Q: The target is a phosphopantetheine-binding protein from Actinomycetes, possibly a single domain: MSAVMDRDEVFDVVTEVIAEILPAVAADQVTGRRTLAELGADSVDRVEIVVGILDRLGLAAPLAPFAAVPDLDALADLLTRLLREGGAS

The starting nanobody, numbered sequentially along its chain, is: QVQLVESGGGLVQAGGSLRLSCAASGSLSSYYLWGWYRQAPGKQRELVAAILSDGETHYADSVKGRFTLSRDNAKNTVYLQMNSLKPEDTAVYYCNVFDTRRYWGQGTQVTVSS

Predicted structure:
Amino acid sequence: MSAVMDRDEVFDVVTEVIAEILPAVAADQVTGRRTLAELGADSVDRVEIVVGILDRLGLAAPLAPFAAVPDLDALADLLTRLLREGGAS
Amino acid sequence: QVQLVESGGGLVQAGGSLRLSCAASGSLSSYYLWGWYRQAPGKQRELVAAILSDGETHYADSVKGRFTLSRDNAKNTVYLQMNSLKPEDTAVYYCNVFDTRRYWGQGTQVTVSS
């Protein structure tokens, strides 16, 4: 049995990294329907958050697909898929 | 693979200027984050400035208005122009790019004396 992180665990990592880069954001503000821009992230903040999550999860992945995600649910879904595939090119 | 070579550090008096260079060897994709971090003795490494592949830039509040990040695509190089330097800017400055994975330069020392 492989201990693959489930989506809720992935979302916890997303929440942790957001709090590190945007310290004014409370954890209960980080919900799946929100966007990073709505939480106060500028364009570079958003990329720094994605990079931080990839580092935390041990993933190597191109950044471009993350620019197209419409909300934090989609972000978590993409990350979960990458974890199960062992990293997408 | 991407290798980063930094240059341009040194000793300068307060109020002075330095320009750091970071040349990348190897190919970068069409979407990356390239920038500079710094670490002063006994402090955590902090982001100084970064540029996205599309040209968007970001600066730490402590350097806004004094530092300018630019990119020369023909030379595959980013530059950090540091003006109005303060002793608080003293640190090792690290070039960094994230492109599928993270790459770091070796670091270059910047020392600002009063």
């Amino acid at each position: 049995m492989s201990a693959v992180m489930d989506r809720d665990e992935v979302f916890d990592v997303v929440t942790e990294v957001i709090a590190e880069i945007l310290p004014a954001v409370a954890a209960d503000q980080v919900t799946g329907r929100r966007t990073l821009a709505e939480l106060g992230a500028d364009s570079v903040d958003r990329v720094e958050i994605v990079v931080g999550i990839l580092d935390r999860l041990g993933l190597a992945a191109p950044l471009a697909p993350f620019a197209a995600v419409p909300d934090l649910d989609a972000l978590a879904d993409l990350l979960t898929r990458l974890l199960r595939e062992g990293g997408a090119s | 693979q991407v290798q980063l070579v930094e240059s341009g550090g040194g000793l300068v008096q307060a109020g002075g200027s330095l320009r750091l260079s970071c040349a990348a060897s190897g190919s970068l994709s069409s979407y990356y984050l390239w920038g500079w971090y710094r670490q002063a003795p006994g402090k955590q490494r902090e982001l100084v400035a970064a540029i996205l592949s599309d040209g968007e830039t970001h600066y730490a509040d402590s350097v806004k208005g004094r530092f300018t990040l630019s990119r020369d695509n023909a030379k595959n190089t980013v530059y950090l122009q540091m003006n109005s330097l303060k002793p608080e800017d003293t640190a090792v400055y690290y070039c960094n790019v994230f492109d599928t994975r993270r790459y770091w330069g070796q670091g270059t020392q910047v020392t600002v004396s009063s």

A: All structures and outcomes here are model predictions, untested by experiment.

Q: The first candidate is D99P/R102Q, in CDR3. Binder D99 has no stable contact, while R102 forms a salt bridge with target D55. Is it predicted to bind better?

A: No, it is predicted to be worse, with no reliable binding position. Losing the charge pair could be responsible, as could proline constraining the loop.

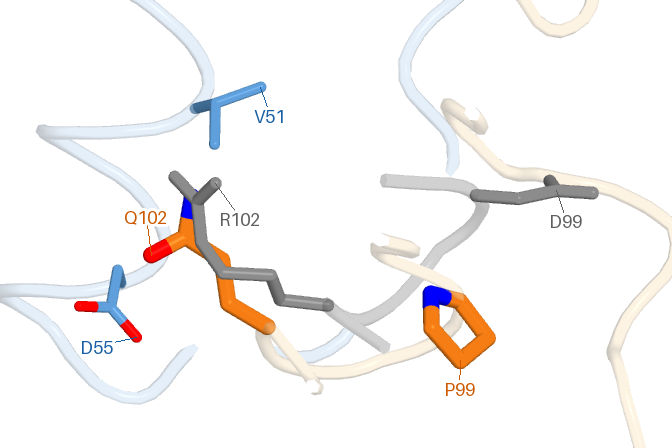
D99P/R102Q near target V51 and D55, with old side chains gray, new ones orange and target residues blue. The close-ups each come from a single predicted structure, whose polar contacts are dashed; a bond that most other predictions lack is treated as absent in the text.

Q: Binder Y31, in CDR1, rests against target L63, A64 and A67. Would Y31M compromise the hold?

A: Unlikely; the predicted hold stays about the same. Methionine retains target L63 and A64, suggesting that this nonpolar patch does not require an aromatic ring.

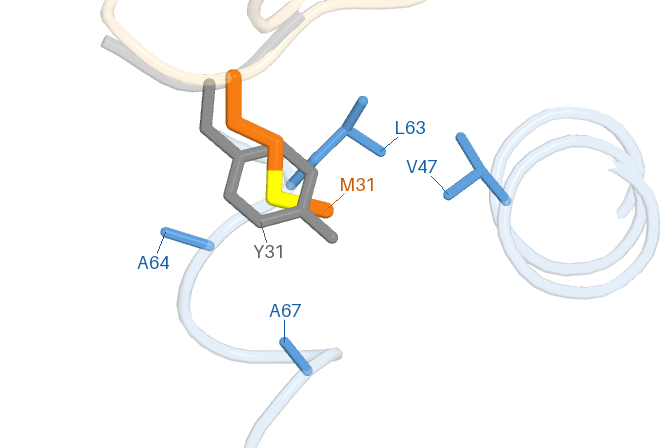
Y31M with target L63, A64 and A67.

Q: Binder L33, also in CDR1, lies against target V47 and E48. Could L33W cost some grip?

A: Yes, the predicted grip loosens. Tryptophan keeps only target V47, so the larger ring may fit poorly among its present neighbors.

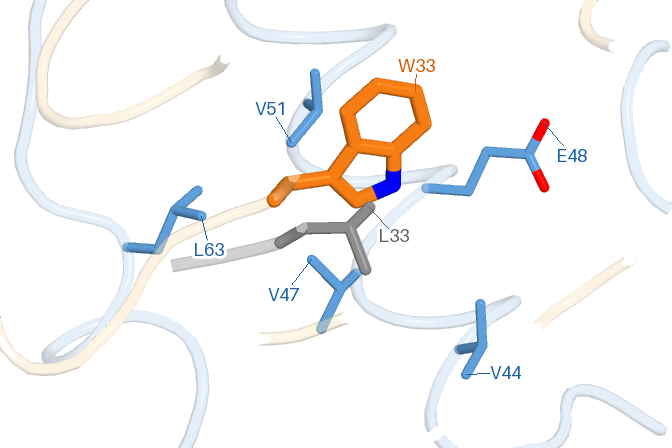
L33W with target V44, V47 and E48.

Q: Next is Y31A/L52Y/E56D. Binder Y31 covers target L63, A64 and A67; in CDR2, L52 meets target S43, V44 and V47, and E56 grazes the first two. Does this beat the working design, still the starting sequence?

A: No, it is expected to bind less well. Binder D56 gains a hydrogen bond to target S43, but A31 only brushes its patch and Y52 retains just target V47. The lost packing probably outweighs the new bond.

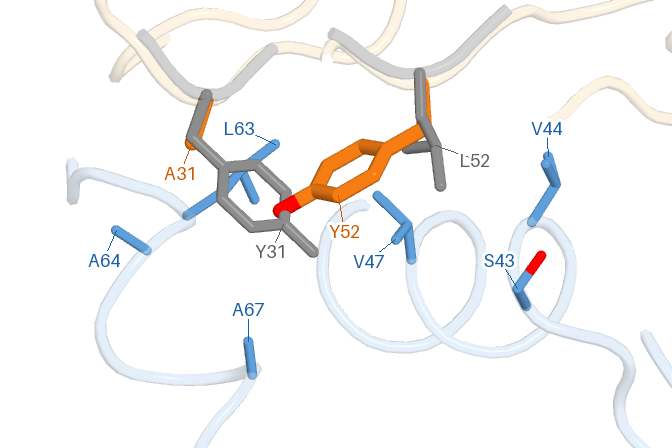
Y31A and L52Y with target S43, V44, V47, L63, A64 and A67.

Q: Binder H58, in CDR2, hydrogen-bonds to target D42 and touches V44. Binder T100, in CDR3, contacts target A60 and A61, with a backbone-to-backbone hydrogen bond to the latter. Evaluate H58A/T100G: better, worse or equivalent?

A: Roughly equivalent, by prediction. Both smaller residues make only faint contacts, and the binder shifts. Its Y31 and L33 lose some packing, while its Y32 settles against target A61, P62 and L63, perhaps compensating.

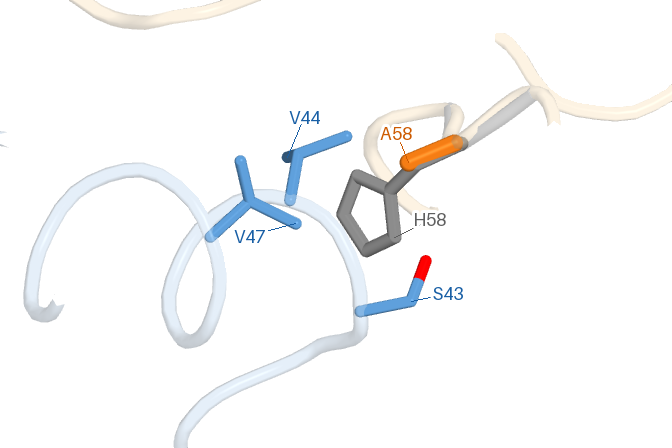
H58A with target S43, V44 and V47, the earlier binder overlaid on the candidate's pose.

Q: Binder Y31 sits on the target's L63 patch, E56 skims target S43 and V44, and T100 holds target A60 and A61. Does Y31M/E56S/T100W improve recognition?

A: No, predicted recognition is essentially unaffected. Binder M31 contacts target L63 and A64, and S56 hydrogen-bonds to target S43. Binder W100 lies against target A61 and P62 and keeps the backbone bond, which may explain why so different a side chain is tolerated.

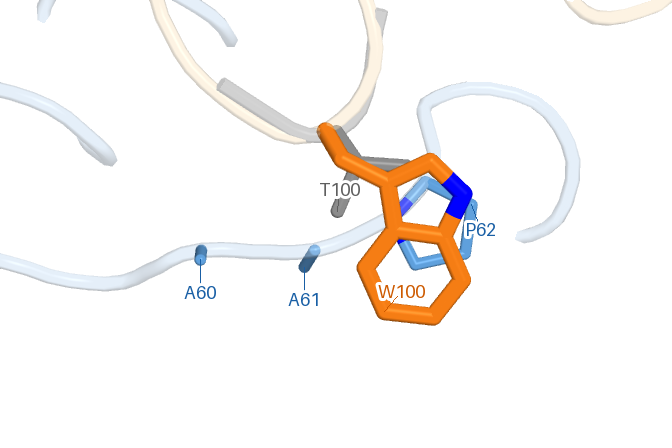
T100W with target A60, A61 and P62.

Q: In CDR3, binder F98 nestles against target V51, L54 and L63, while R101 grazes target A60. Is F98H/R101K predicted to be the better binder?

A: No, it is predicted to be worse. Binder H98 contacts target V51 and D55 but neither leucine, and K101 only brushes target D55. The binder shifts, and its L33 loses target E48. Histidine is probably too polar for this hydrophobic patch, though the edits are not separated.

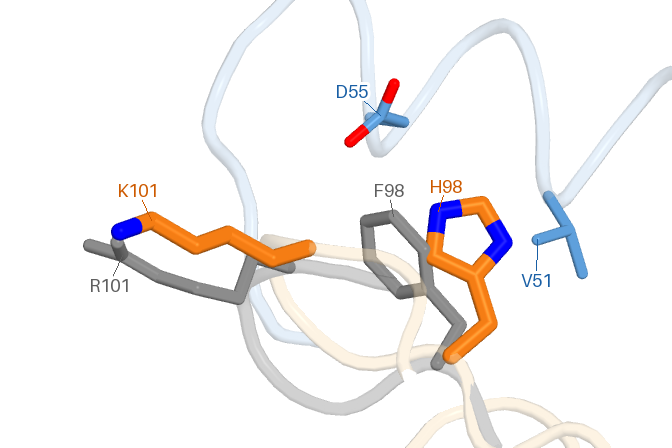
F98H/R101K with target V51 and D55, the earlier binder overlaid on the candidate's pose.

Q: Binder Y31 contacts target L63, A64 and A67, L33 contacts target V47 and E48, and L52 contacts target S43, V44 and V47. Would Y31M/L33W/L52I compromise the hold?

A: Unlikely; the hold is predicted to tighten, and this becomes the working design. Binder M31 and I52 preserve their predecessors' contacts, while W33 spans target V44, V47 and E48. Alone, Y31M is neutral and L33W unfavorable, so context appears to matter. Isoleucine's branching may help the ring settle, but L52I is not isolated.

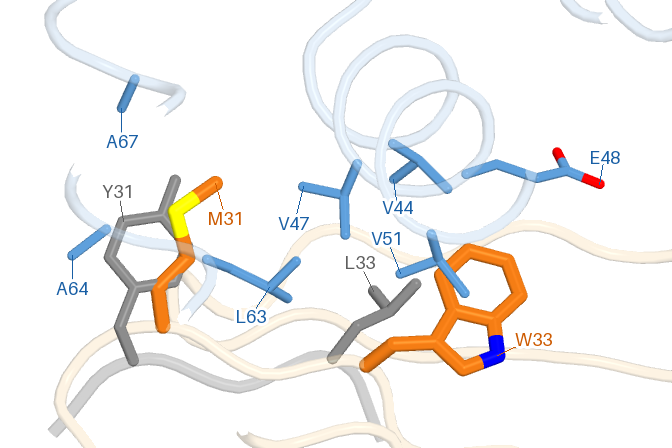
Y31M and L33W with target V44, V47, E48, L63, A64 and A67.

Q: Binder Y32, in CDR1, lightly touches target V47 and L63, T100 bonds to the backbone of target A61, and R102 pairs with target D55. Could Y32L/T100F/R102W cost some grip?

A: Yes, the predicted grip loosens greatly, and no dependable pose emerges. Tryptophan cannot supply the salt bridge, a plausible cause, although either other edit could contribute.

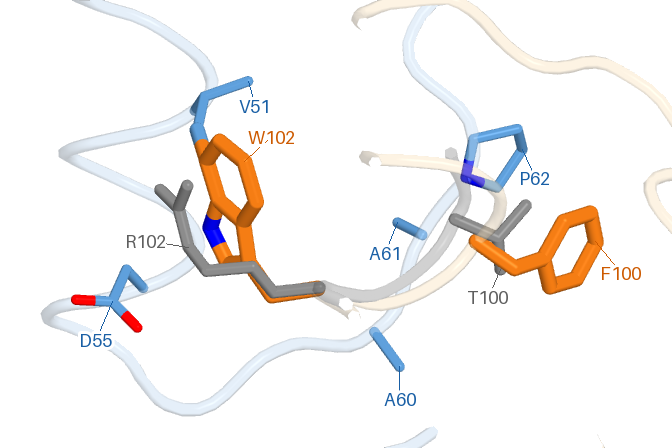
T100F and R102W with target D55, A60, A61 and P62.

Q: In CDR1, binder S30 grazes target A64 and W33 covers target V44, V47 and E48; binder R102 pairs with target D55. Does S30D/W33N/R102G bind better than the working design?

A: No, it is modelled as far poorer, and docks differently. Binder N33 meets target L63, while D30 and G102 have no lasting partners. Removing both a broad ring and a charge pair probably undermines the original arrangement.

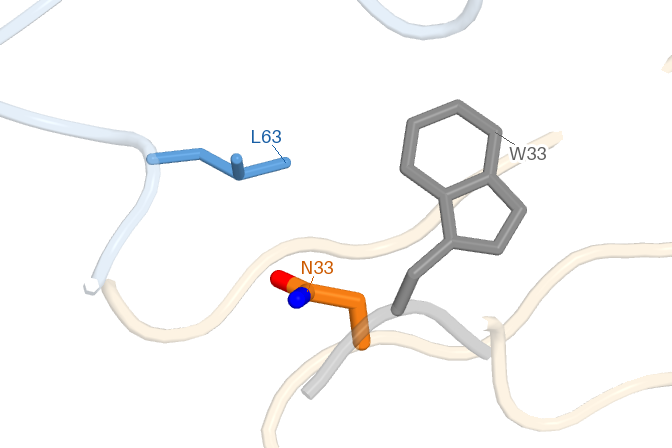
W33N with target L63, the earlier binder overlaid on the candidate's pose.

Q: Three binder residues make only glancing contact: S30 with target A64, Y32 with target V47 and L63, and CDR2's D54 with target S43. Evaluate S30L/Y32G/D54L: better, worse or equivalent?

A: Far worse, by prediction, without a credible pose. Such faint contacts do not explain the result. These residues may help shape the binder's own loops.

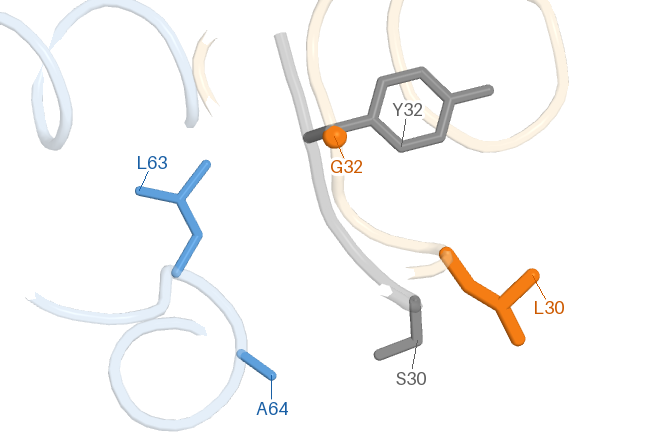
S30L and Y32G with target L63 and A64, the candidate overlaid on the working design's pose.

Q: Binder D54 skims target S43, F98 sits against target V51, L54 and L63, and R102 pairs with target D55. Does D54N/F98L/R102K improve recognition?

A: No, predicted recognition worsens sharply, and the binder cannot be placed reliably. The edits look conservative, but leucine offers less surface than phenylalanine, and lysine keeps arginine's charge without its hydrogen-bonding geometry. Which edit matters most is unresolved.

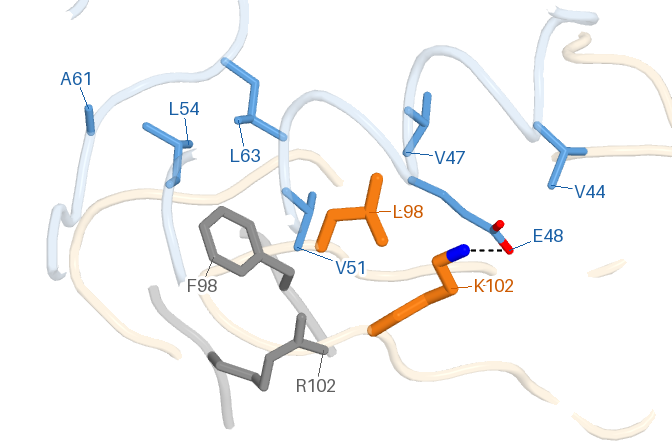
F98L and R102K with target V51, L54 and L63.

Q: Binder E56 just reaches target S43 and V44, and R101 just reaches target A60. Is E56D/R101H predicted to be the better binder?

A: Yes, it is predicted to be better and becomes the working design. The shorter binder D56 hydrogen-bonds to target S43, while H101 and the unchanged T100 both settle against target A60. Turning loose contacts into close ones at two separate sites probably helps, though neither edit earns the credit alone.

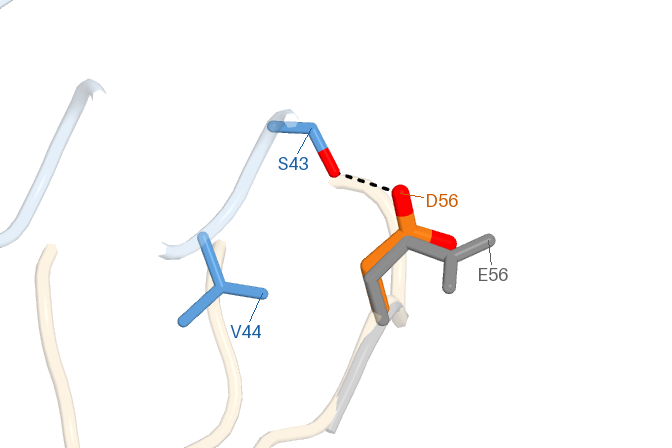
E56D with target S43 and V44.

Q: Binder Y32 brushes target V47 and L63, T100 lies along target A60, A61 and P62 with its backbone bond, and R102 pairs with target D55. Would Y32K/T100S/R102H compromise the hold?

A: Yes, the predicted hold is severely weakened, leaving no trustworthy pose. Histidine is short and mostly uncharged, so probably a poor partner for target D55. Lysine near nonpolar residues and the loss of threonine's methyl group could also hurt.

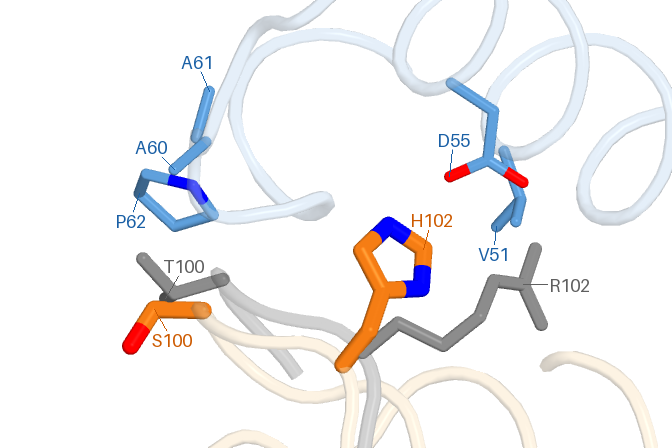
T100S and R102H with target D55, A60, A61 and P62, the candidate overlaid on the working design's pose.

Q: In the working design, binder H58 rests on target V44, without its earlier hydrogen bond to target D42. Could H58G cost some grip?

A: No, the predicted grip tightens, and the edit is carried forward. Glycine hardly touches target V44, so contacts do not explain the gain. It may relieve crowding or let the backbone adjust.

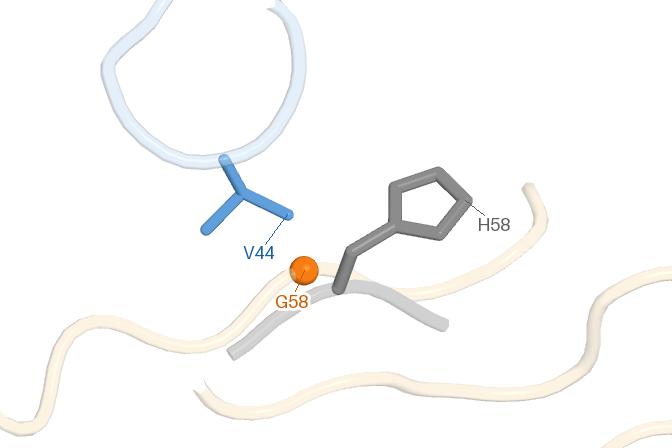
H58G with target V44.

Q: Binder T57 and G58, in CDR2, both skim target V44, and F98 covers target V51, L54 and L63. Does T57S/G58P/F98T bind better than the working design?

A: No, it is expected to be far poorer, with no convincing placement. Small, polar threonine probably cannot cover the hydrophobic patch, and proline may distort the binder's backbone.

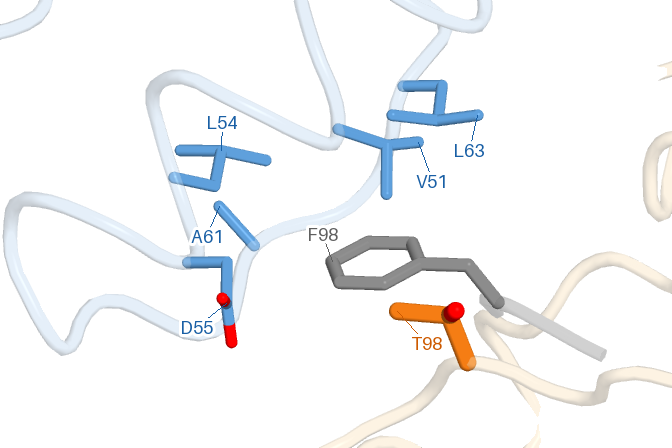
F98T with target V51, L54 and L63.

Q: Binder M31 lies on target L63, A64 and A67, Y32 grazes target V47 and L63, and H101 rests on target A60. Evaluate M31D/Y32I/H101W: better, worse or equivalent?

A: Far worse, by prediction. Binder D31 only brushes target A64, and I32 and W101 have no stable contacts. The binder shifts: its W33 trades target V44 and E48 for A67, and its framework L47 replaces I52 against target V44. Placing a charge on a nonpolar patch is one likely cause.

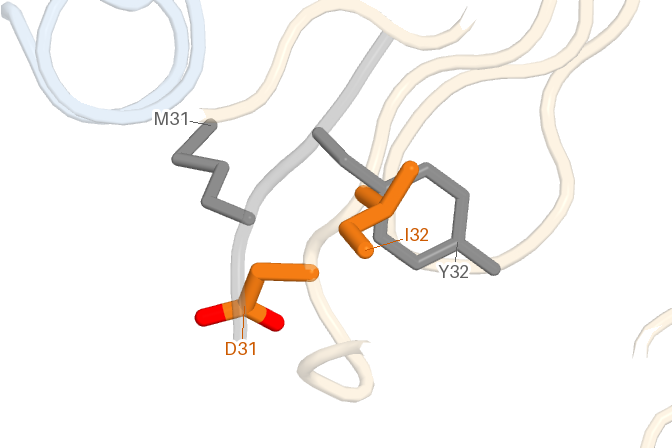
M31D and Y32I, the earlier binder overlaid on the candidate's pose.

Q: Binder G58 skims target V44, while T100 contacts target A60 and bonds to A61's backbone. Does G58M/T100W improve recognition?

A: No, predicted recognition worsens greatly, with no reliable pose. T100W is tolerated in an earlier combination, so suspicion falls on methionine crowding position 58, although the tryptophan could also suit this design less well.

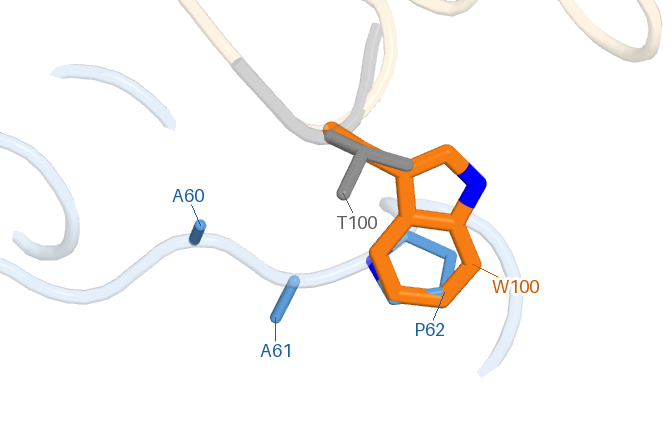
T100W with target A60, A61 and P62, the candidate overlaid on the working design's pose.

Q: Binder M31 contacts target L63, A64 and A67, and F98 contacts target V51, L54 and L63. Is M31Y/F98Y predicted to be the better binder?

A: No, it is predicted to be comparable, so the working design stands. Binder Y31 retains target L63 and A64. Binder Y98 keeps all of phenylalanine's partners and adds a hydrogen bond to target A61's backbone, which may merely repay the cost of taking its hydroxyl out of water.

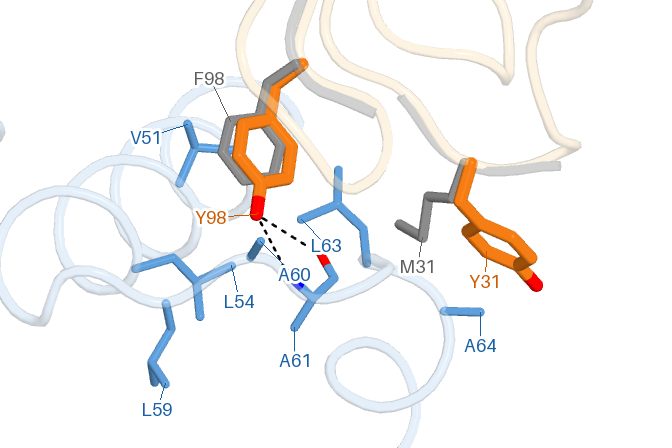
M31Y/F98Y with target V51, L54, A61, L63 and A64.

Q: Which design is best overall?

A: The one carrying Y31M/L33W/L52I/E56D/H58G/R101H, which is predicted to bind far better than the start, with a confidently modelled interface: QVQLVESGGGLVQAGGSLRLSCAASGSLSSMYWWGWYRQAPGKQRELVAAIISDGDTGYADSVKGRFTLSRDNAKNTVYLQMNSLKPEDTAVYYCNVFDTHRYWGQGTQVTVSS

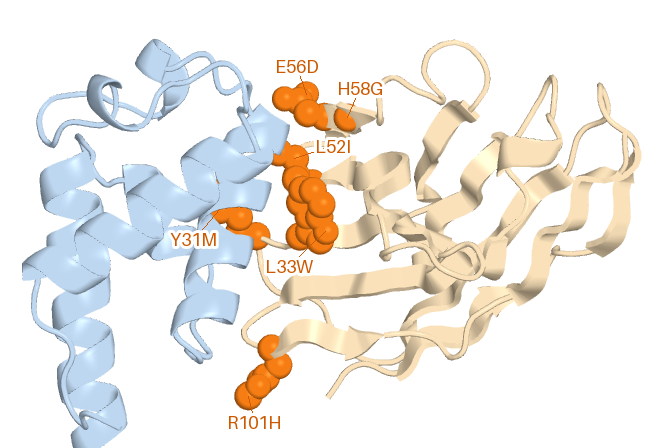
The final complex, target pale blue and binder pale orange, with side chains that differ from the start as orange spheres.

Q: What does this target want from a binder?

A: The predictions favor nonpolar coverage of its helices. That means phenylalanine or tyrosine at binder position 98 for target V51, L54 and L63, and methionine or tyrosine at 31 for target L63 and A64. Binder W33 and I52 cover target V44 and V47, with the tryptophan favored only alongside M31 and I52.

Around that core, they favor binder D56 hydrogen-bonding to target S43, T100 and H101 against the target's A60–A61 loop with the backbone bond intact, and glycine at binder position 58. Binder R102 appears worth keeping for its salt bridge to target D55: every candidate replacing it fares worse, though always with other edits.

The same caveat applies to what the predictions disfavor: small or charged residues at binder position 31, smaller or more polar rings and nonaromatic residues at 98, methionine or proline at 58, and replacement of Y32, however light its contact looks.